Scientist: The target is a lipocalin-like domain-containing protein from Mucilaginibacter, with this sequence: MKIKYTLLLVFCAFLIQSCKKDGVTASTTTTAPISAFQAYIDGTLWAPKDTLSAVVTYNPTTKTRVLTCSATHAQEQVTMAITNTNSAAGNNFPIGTYTSNATFDYSTLQKNSSGAYVYTPFGTTKNGSQQIIIASIDTVKKTLTGTFNFVSSNTIYDNSGNVVSISVAQIATGQLTTLPYTYKAVTN

The starting minibinder is: QQLYRPKFELIPDDRYGRNYYRVRYSYYYRDGDRLRYRSGDEYMNRDQFYQFFERMMQRFVPQ

Structure prediction before any mutation:
Amino acid sequence: MKIKYTLLLVFCAFLIQSCKKDGVTASTTTTAPISAFQAYIDGTLWAPKDTLSAVVTYNPTTKTRVLTCSATHAQEQVTMAITNTNSAAGNNFPIGTYTSNATFDYSTLQKNSSGAYVYTPFGTTKNGSQQIIIASIDTVKKTLTGTFNFVSSNTIYDNSGNVVSISVAQIATGQLTTLPYTYKAVTN
Amino acid sequence: QQLYRPKFELIPDDRYGRNYYRVRYSYYYRDGDRLRYRSGDEYMNRDQFYQFFERMMQRFVPQ
Repeated sequence: MKIKYTLLLVFCAFLIQSCKKDGVTASTTTTAPISAFQAYIDGTLWAPKDTLSAVVTYNPTTKTRVLTCSATHAQEQVTMAITNTNSAAGNNFPIGTYTSNATFDYSTLQKNSSGAYVYTPFGTTKNGSQQIIIASIDTVKKTLTGTFNFVSSNTIYDNSGNVVSISVAQIATGQLTTLPYTYKAVTN
Repeated sequence: QQLYRPKFELIPDDRYGRNYYRVRYSYYYRDGDRLRYRSGDEYMNRDQFYQFFERMMQRFVPQ
């Protein structure tokens, strides 16, 4: 019997329906976010306050600008990066919706072969599940505001290529709220 | 009802026929304000697993 490794098809069809509840007053007017960088990870609020970063890096040789947003709290870490090509120098980043031109990582604190605990990817981004929106940027105060969501999936195979485990994690209702950022130009 | 962090492990077990597995699975679900853990065990072949997995994943991504 031939076992097919196109199991990725089993993952691809299912998106959390983004019923954008425009006008849902509880999410927009009643409660300020707890953190400048927060999300619901598998239904539980994750709101790191200590280890947050956002950096806009410009490479003048390749004319690319990368916004990297990262946060770490307890056992979990989220890192997202958006690449903008054909770009110019400046402490700005275009507002918009980014999917395939962005990367999304969810990492958990895991024990490596040496016994040390290291933040290690939980899995890879489920294609079609991911989005980061830059809704506004203030270049004077160097802050940005936006939203994000993605699904991380980990499939383990045996030596014959048969699936032996599948694990899935959801990063939902992600918010970047007046998140401070820095700007770096790559130096030669 | 939405499920969270589903996990599936497939352990070969050919006592029930060729290409059969003991499938151990787990997930969380919301019961009021709490997330509760559930796990289970089931014997199935590869095709039955993919049908089960697809059904579970529809509950992971609400319709």

Colleague: Every structure and binding effect we discuss is a prediction rather than a measurement.

Scientist: What does Y4M+R46Q do to the binder?

Colleague: The modelled interface deteriorates sharply, and the mutant has no reliable pose. In the starting design, loop residue Y4 rests against target D42 and G43, while helix residue R46 touches target N162 and hydrogen-bonds to the V163 backbone. Either loss could be responsible.

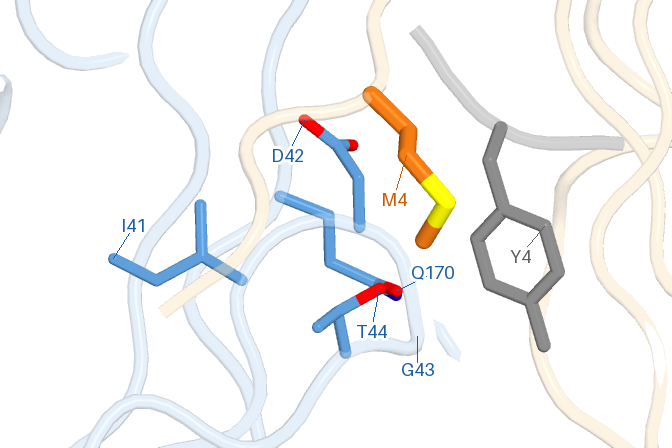
Y4M is overlaid on the earlier pose near target D42, G43 and Q170, with the old side chain gray, the new one orange and target residues blue. These views use one predicted model apiece and draw its polar contacts as dashes; some don't hold up in repeat predictions, and the text doesn't count them.

Scientist: What about F53Y, in the helix?

Colleague: The modelled interface improves, making this the current lead. Both rings pack against target I166, and the pose shifts. Tyrosine keeps the aromatic surface that suits an isoleucine, but its hydroxyl finds no evident target partner, so the contacts leave the gain unexplained.

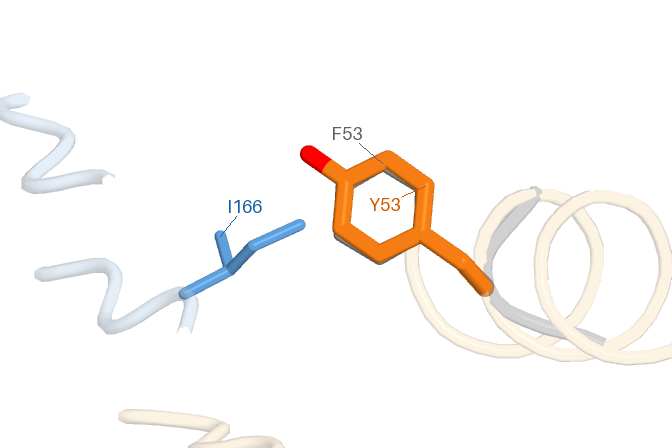
F53Y is shown beside target I166, with the old binder overlaid on the new pose.

Scientist: And L10I+Y28W on that background?

Colleague: A large deterioration in the modelled interface leaves no dependable pose. L10, in the binder's first strand, pairs its backbone with target V164 and packs against it. Y28, in the second strand, has no stable target contact. Isoleucine's branching might disturb the pairing, or tryptophan might crowd the binder's fold, but the effects can't be separated.

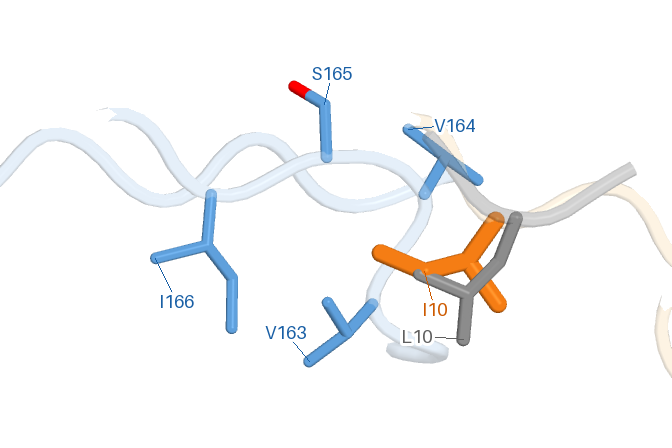
L10I is overlaid on the earlier pose beside target V163 through I166.

Scientist: How does the charge reversal K7E fare?

Colleague: The modelled interface holds about level, so the current lead stays. K7, in the first strand, only grazes target I166 and S167, whereas glutamate packs against S167. The pose shifts, bringing binder R5 against target F122 and A169, and binder F8 against I166. Extra contacts need not add up to a predicted benefit.

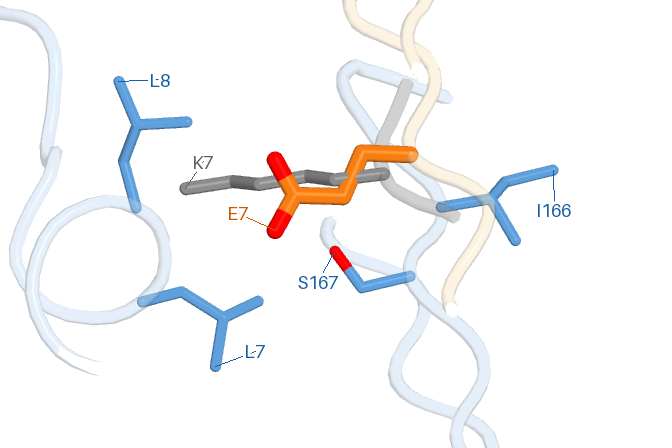
K7E is shown with target L7, L8, I166 and S167.

Scientist: What happens with L10T?

Colleague: The modelled interface deteriorates severely, and the binder can't be placed with confidence. Threonine has the backbone groups to pair with target V164, but it is shorter and more polar than leucine. The side chain therefore seems to matter even where the hydrogen bonding runs through the backbone.

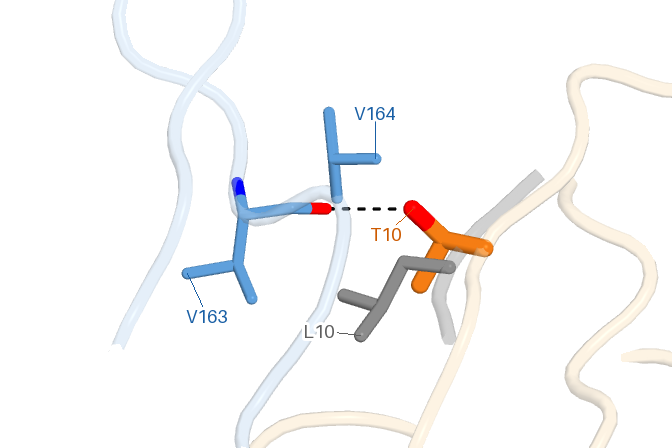
L10T is shown beside target V163 and V164.

Scientist: And Y4R?

Colleague: Here the modelled interface deteriorates greatly, with no trustworthy pose. Arginine could in principle form a salt bridge with target D42, but it replaces the ring lying against D42 and G43. Glycine leaves the backbone exposed, which probably suits a flat aromatic face better than a flexible chain.

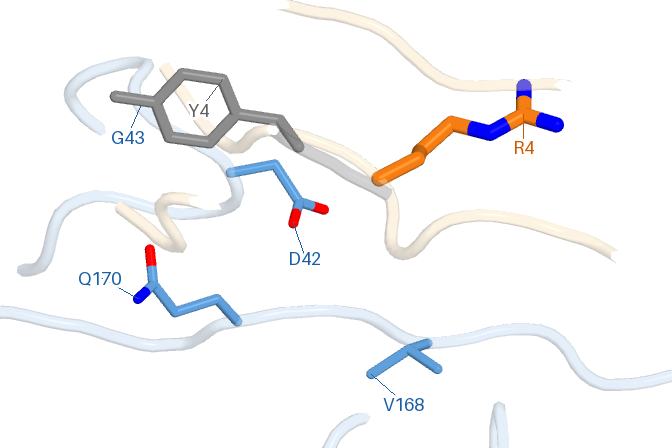
Y4R is overlaid on the earlier pose near target D42, G43, V168 and Q170.

Scientist: What does L10R give?

Colleague: The modelled interface deteriorates, though a shifted pose survives. Arginine keeps the backbone pairing with target V164 and adds a hydrogen bond to the V163 backbone, but loses leucine's packing on V164. The new polar bond apparently can't make up for the nonpolar fit.

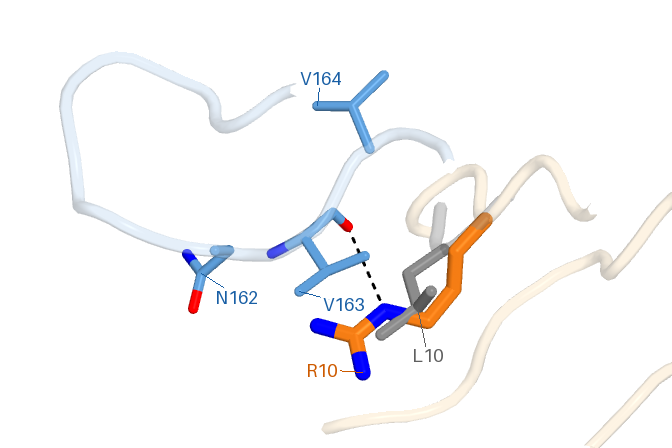
L10R is shown with target N162, V163 and V164.

Scientist: How about Q48E+F60V, both in the helix?

Colleague: Together they improve the modelled interface and become the current lead. Position 48 has no lasting target contact before or after. F60 packs against target V151, V168, A169 and Q170, while in the shifted pose V60 instead hydrogen-bonds to Q170 through its own backbone. A smaller side chain may let the helix settle differently, but neither mutation can be credited alone.

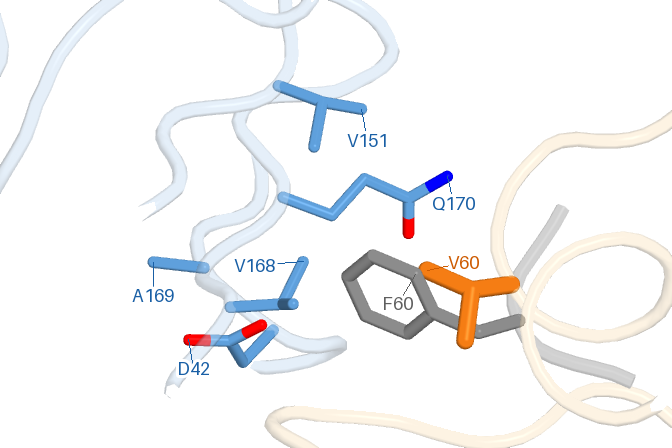
F60V is shown among target D42, V151, V168, A169 and Q170.

Scientist: What is the effect of Y50F?

Colleague: The modelled interface deteriorates substantially, and the pose moves. Y50, in the helix, only brushes target V163, and phenylalanine makes no consistent contact. So small a loss hardly explains the result. The hydroxyl might help hold the binder's own structure together.

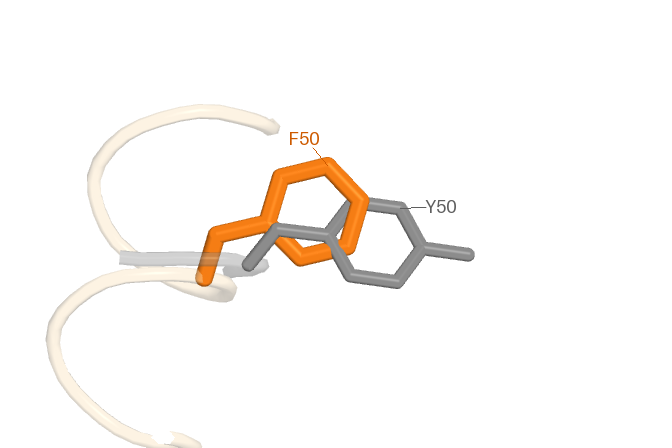
Y50F is shown with the old binder overlaid on the new pose and no target residue close enough to draw.

Scientist: And F8V, in the first strand?

Colleague: No credible pose emerges, as the modelled interface deteriorates steeply. F8 both pairs its backbone with target I166 and packs against it. Valine generally suits strands, but it probably can't supply the ring's broad nonpolar surface.

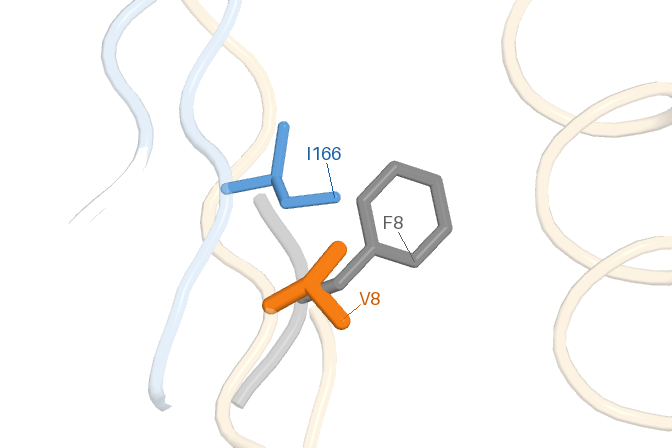
F8V is overlaid on the earlier pose beside target I166.

Scientist: What about its neighbour, with E9P?

Colleague: The modelled interface suffers a major deterioration, leaving the placement uncertain. E9 has only glancing contact with target V164 and S165, but it sits between binder F8 and L10, which both pair with the target strand. Proline lacks an amide hydrogen and restricts the backbone, so it likely distorts that stretch.

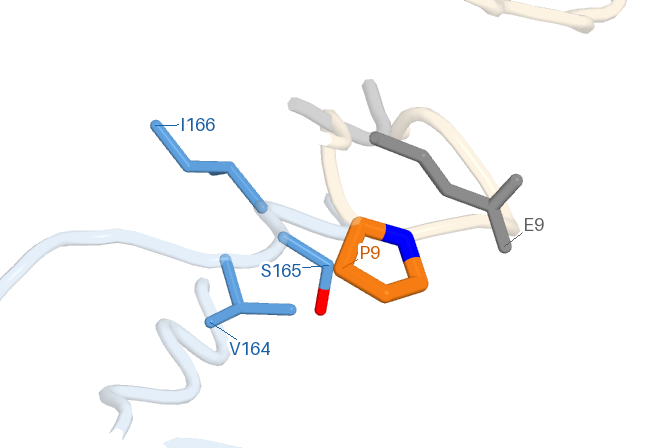
E9P is overlaid on the earlier pose beside target V164, S165 and I166.

Scientist: How does R5Q+L10F turn out?

Colleague: The modelled interface deteriorates heavily, without a reliable pose. Loop residue R5 packs against target D42, forms a salt bridge and a backbone hydrogen bond with it, and hydrogen-bonds to target Y106. Neutral glutamine can't keep the salt bridge, and phenylalanine adds bulk where L10 pairs with target V164. Either mutation could be the cause.

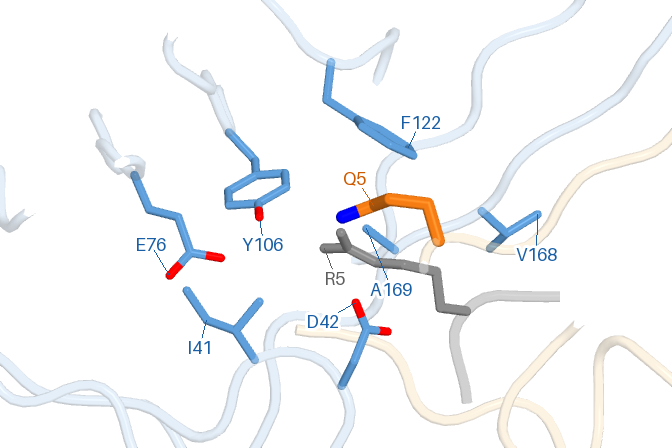
R5Q is overlaid on the earlier pose among target residues including D42, E76, Y106 and F122.

Scientist: What does M57K do in the helix?

Colleague: It brings a large deterioration in the modelled interface, and no pose is convincing. M57 packs against target V168 and K126. Lysine has similar reach, but would put a positive charge beside a nonpolar valine and another lysine, which plausibly explains the loss.

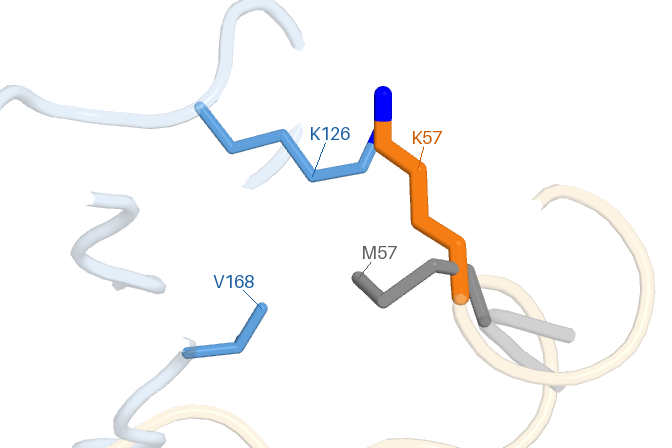
M57K is overlaid on the earlier pose near target K126 and V168.

Scientist: And Y4L+L35Y?

Colleague: The modelled interface deteriorates drastically, with no well-defined pose. Leucine removes the Y4 ring from target D42 and G43, while tyrosine enlarges a third-strand residue that only skims target D42 and T44. The result fits a need for the ring at position 4, although L35Y may contribute.

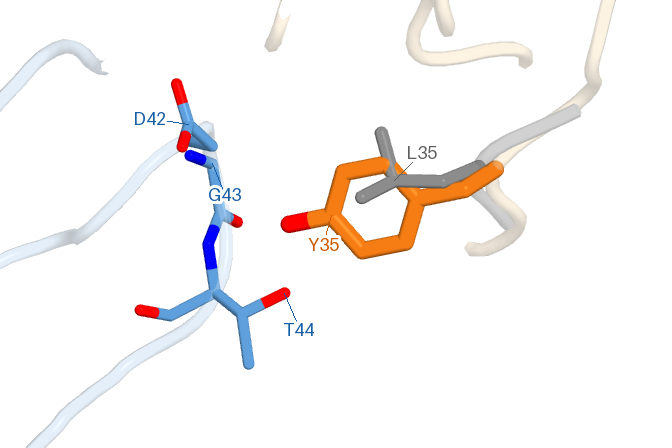
L35Y is overlaid on the earlier pose near target D42, G43 and T44.

Scientist: What happens with P6L, in the loop before the first strand?

Colleague: The modelled interface improves greatly, and this mutant becomes the current lead. Like proline, leucine pairs its backbone with target V168 and packs against it. The new packing is elsewhere: binder L10 on target V163, V60 on V151 and V61 on K126. Releasing proline's backbone constraint may let strand and helix seat more closely.

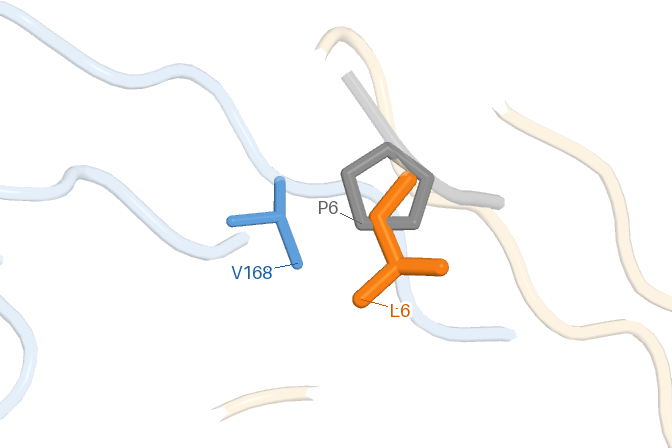
P6L is shown beside target V168.

Scientist: Which design comes out best overall?

Colleague: The one carrying P6L+Q48E+F53Y+F60V, whose modelled interface is confident and greatly improved over the start: QQLYRLKFELIPDDRYGRNYYRVRYSYYYRDGDRLRYRSGDEYMNRDEFYQFYERMMQRVVPQ

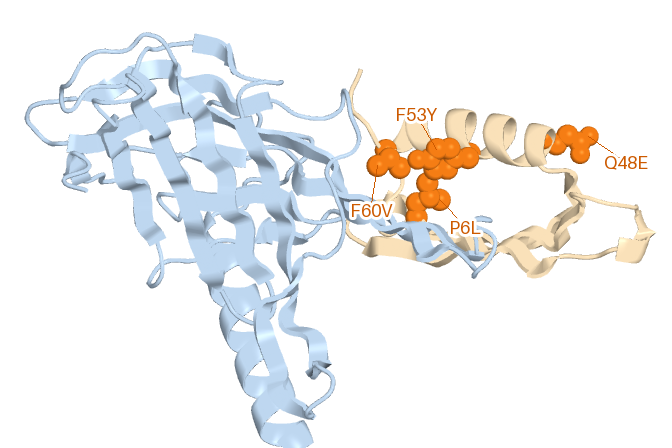
The final complex has the target pale blue, the binder pale orange and side chains that differ from the start as orange spheres.

Scientist: So what does this target want from a binder?

Colleague: The predictions favor backbone pairing along its strand, with binder L6, F8 and L10 opposite target V168, I166 and V164. Nonpolar packing reinforces that pairing: binder F8, F49 and Y53 surround I166 with rings, L6 and M57 cover V168, and L10 lies against V163. At the helix end, the smaller V60 meets target V151 and Q170, though it was only introduced alongside Q48E.

At the target's D42 and G43 loop, they favor tyrosine at binder position 4. R5 and R30 are also retained there, hydrogen-bonding to D42 and the G43 backbone, although neither was changed alone.

They disfavor proline at binder positions 6 and 9, a small side chain at 8, polar replacements for L10, a positive charge at 4 or 57, and removing the Y50 hydroxyl, even though that residue has little target contact.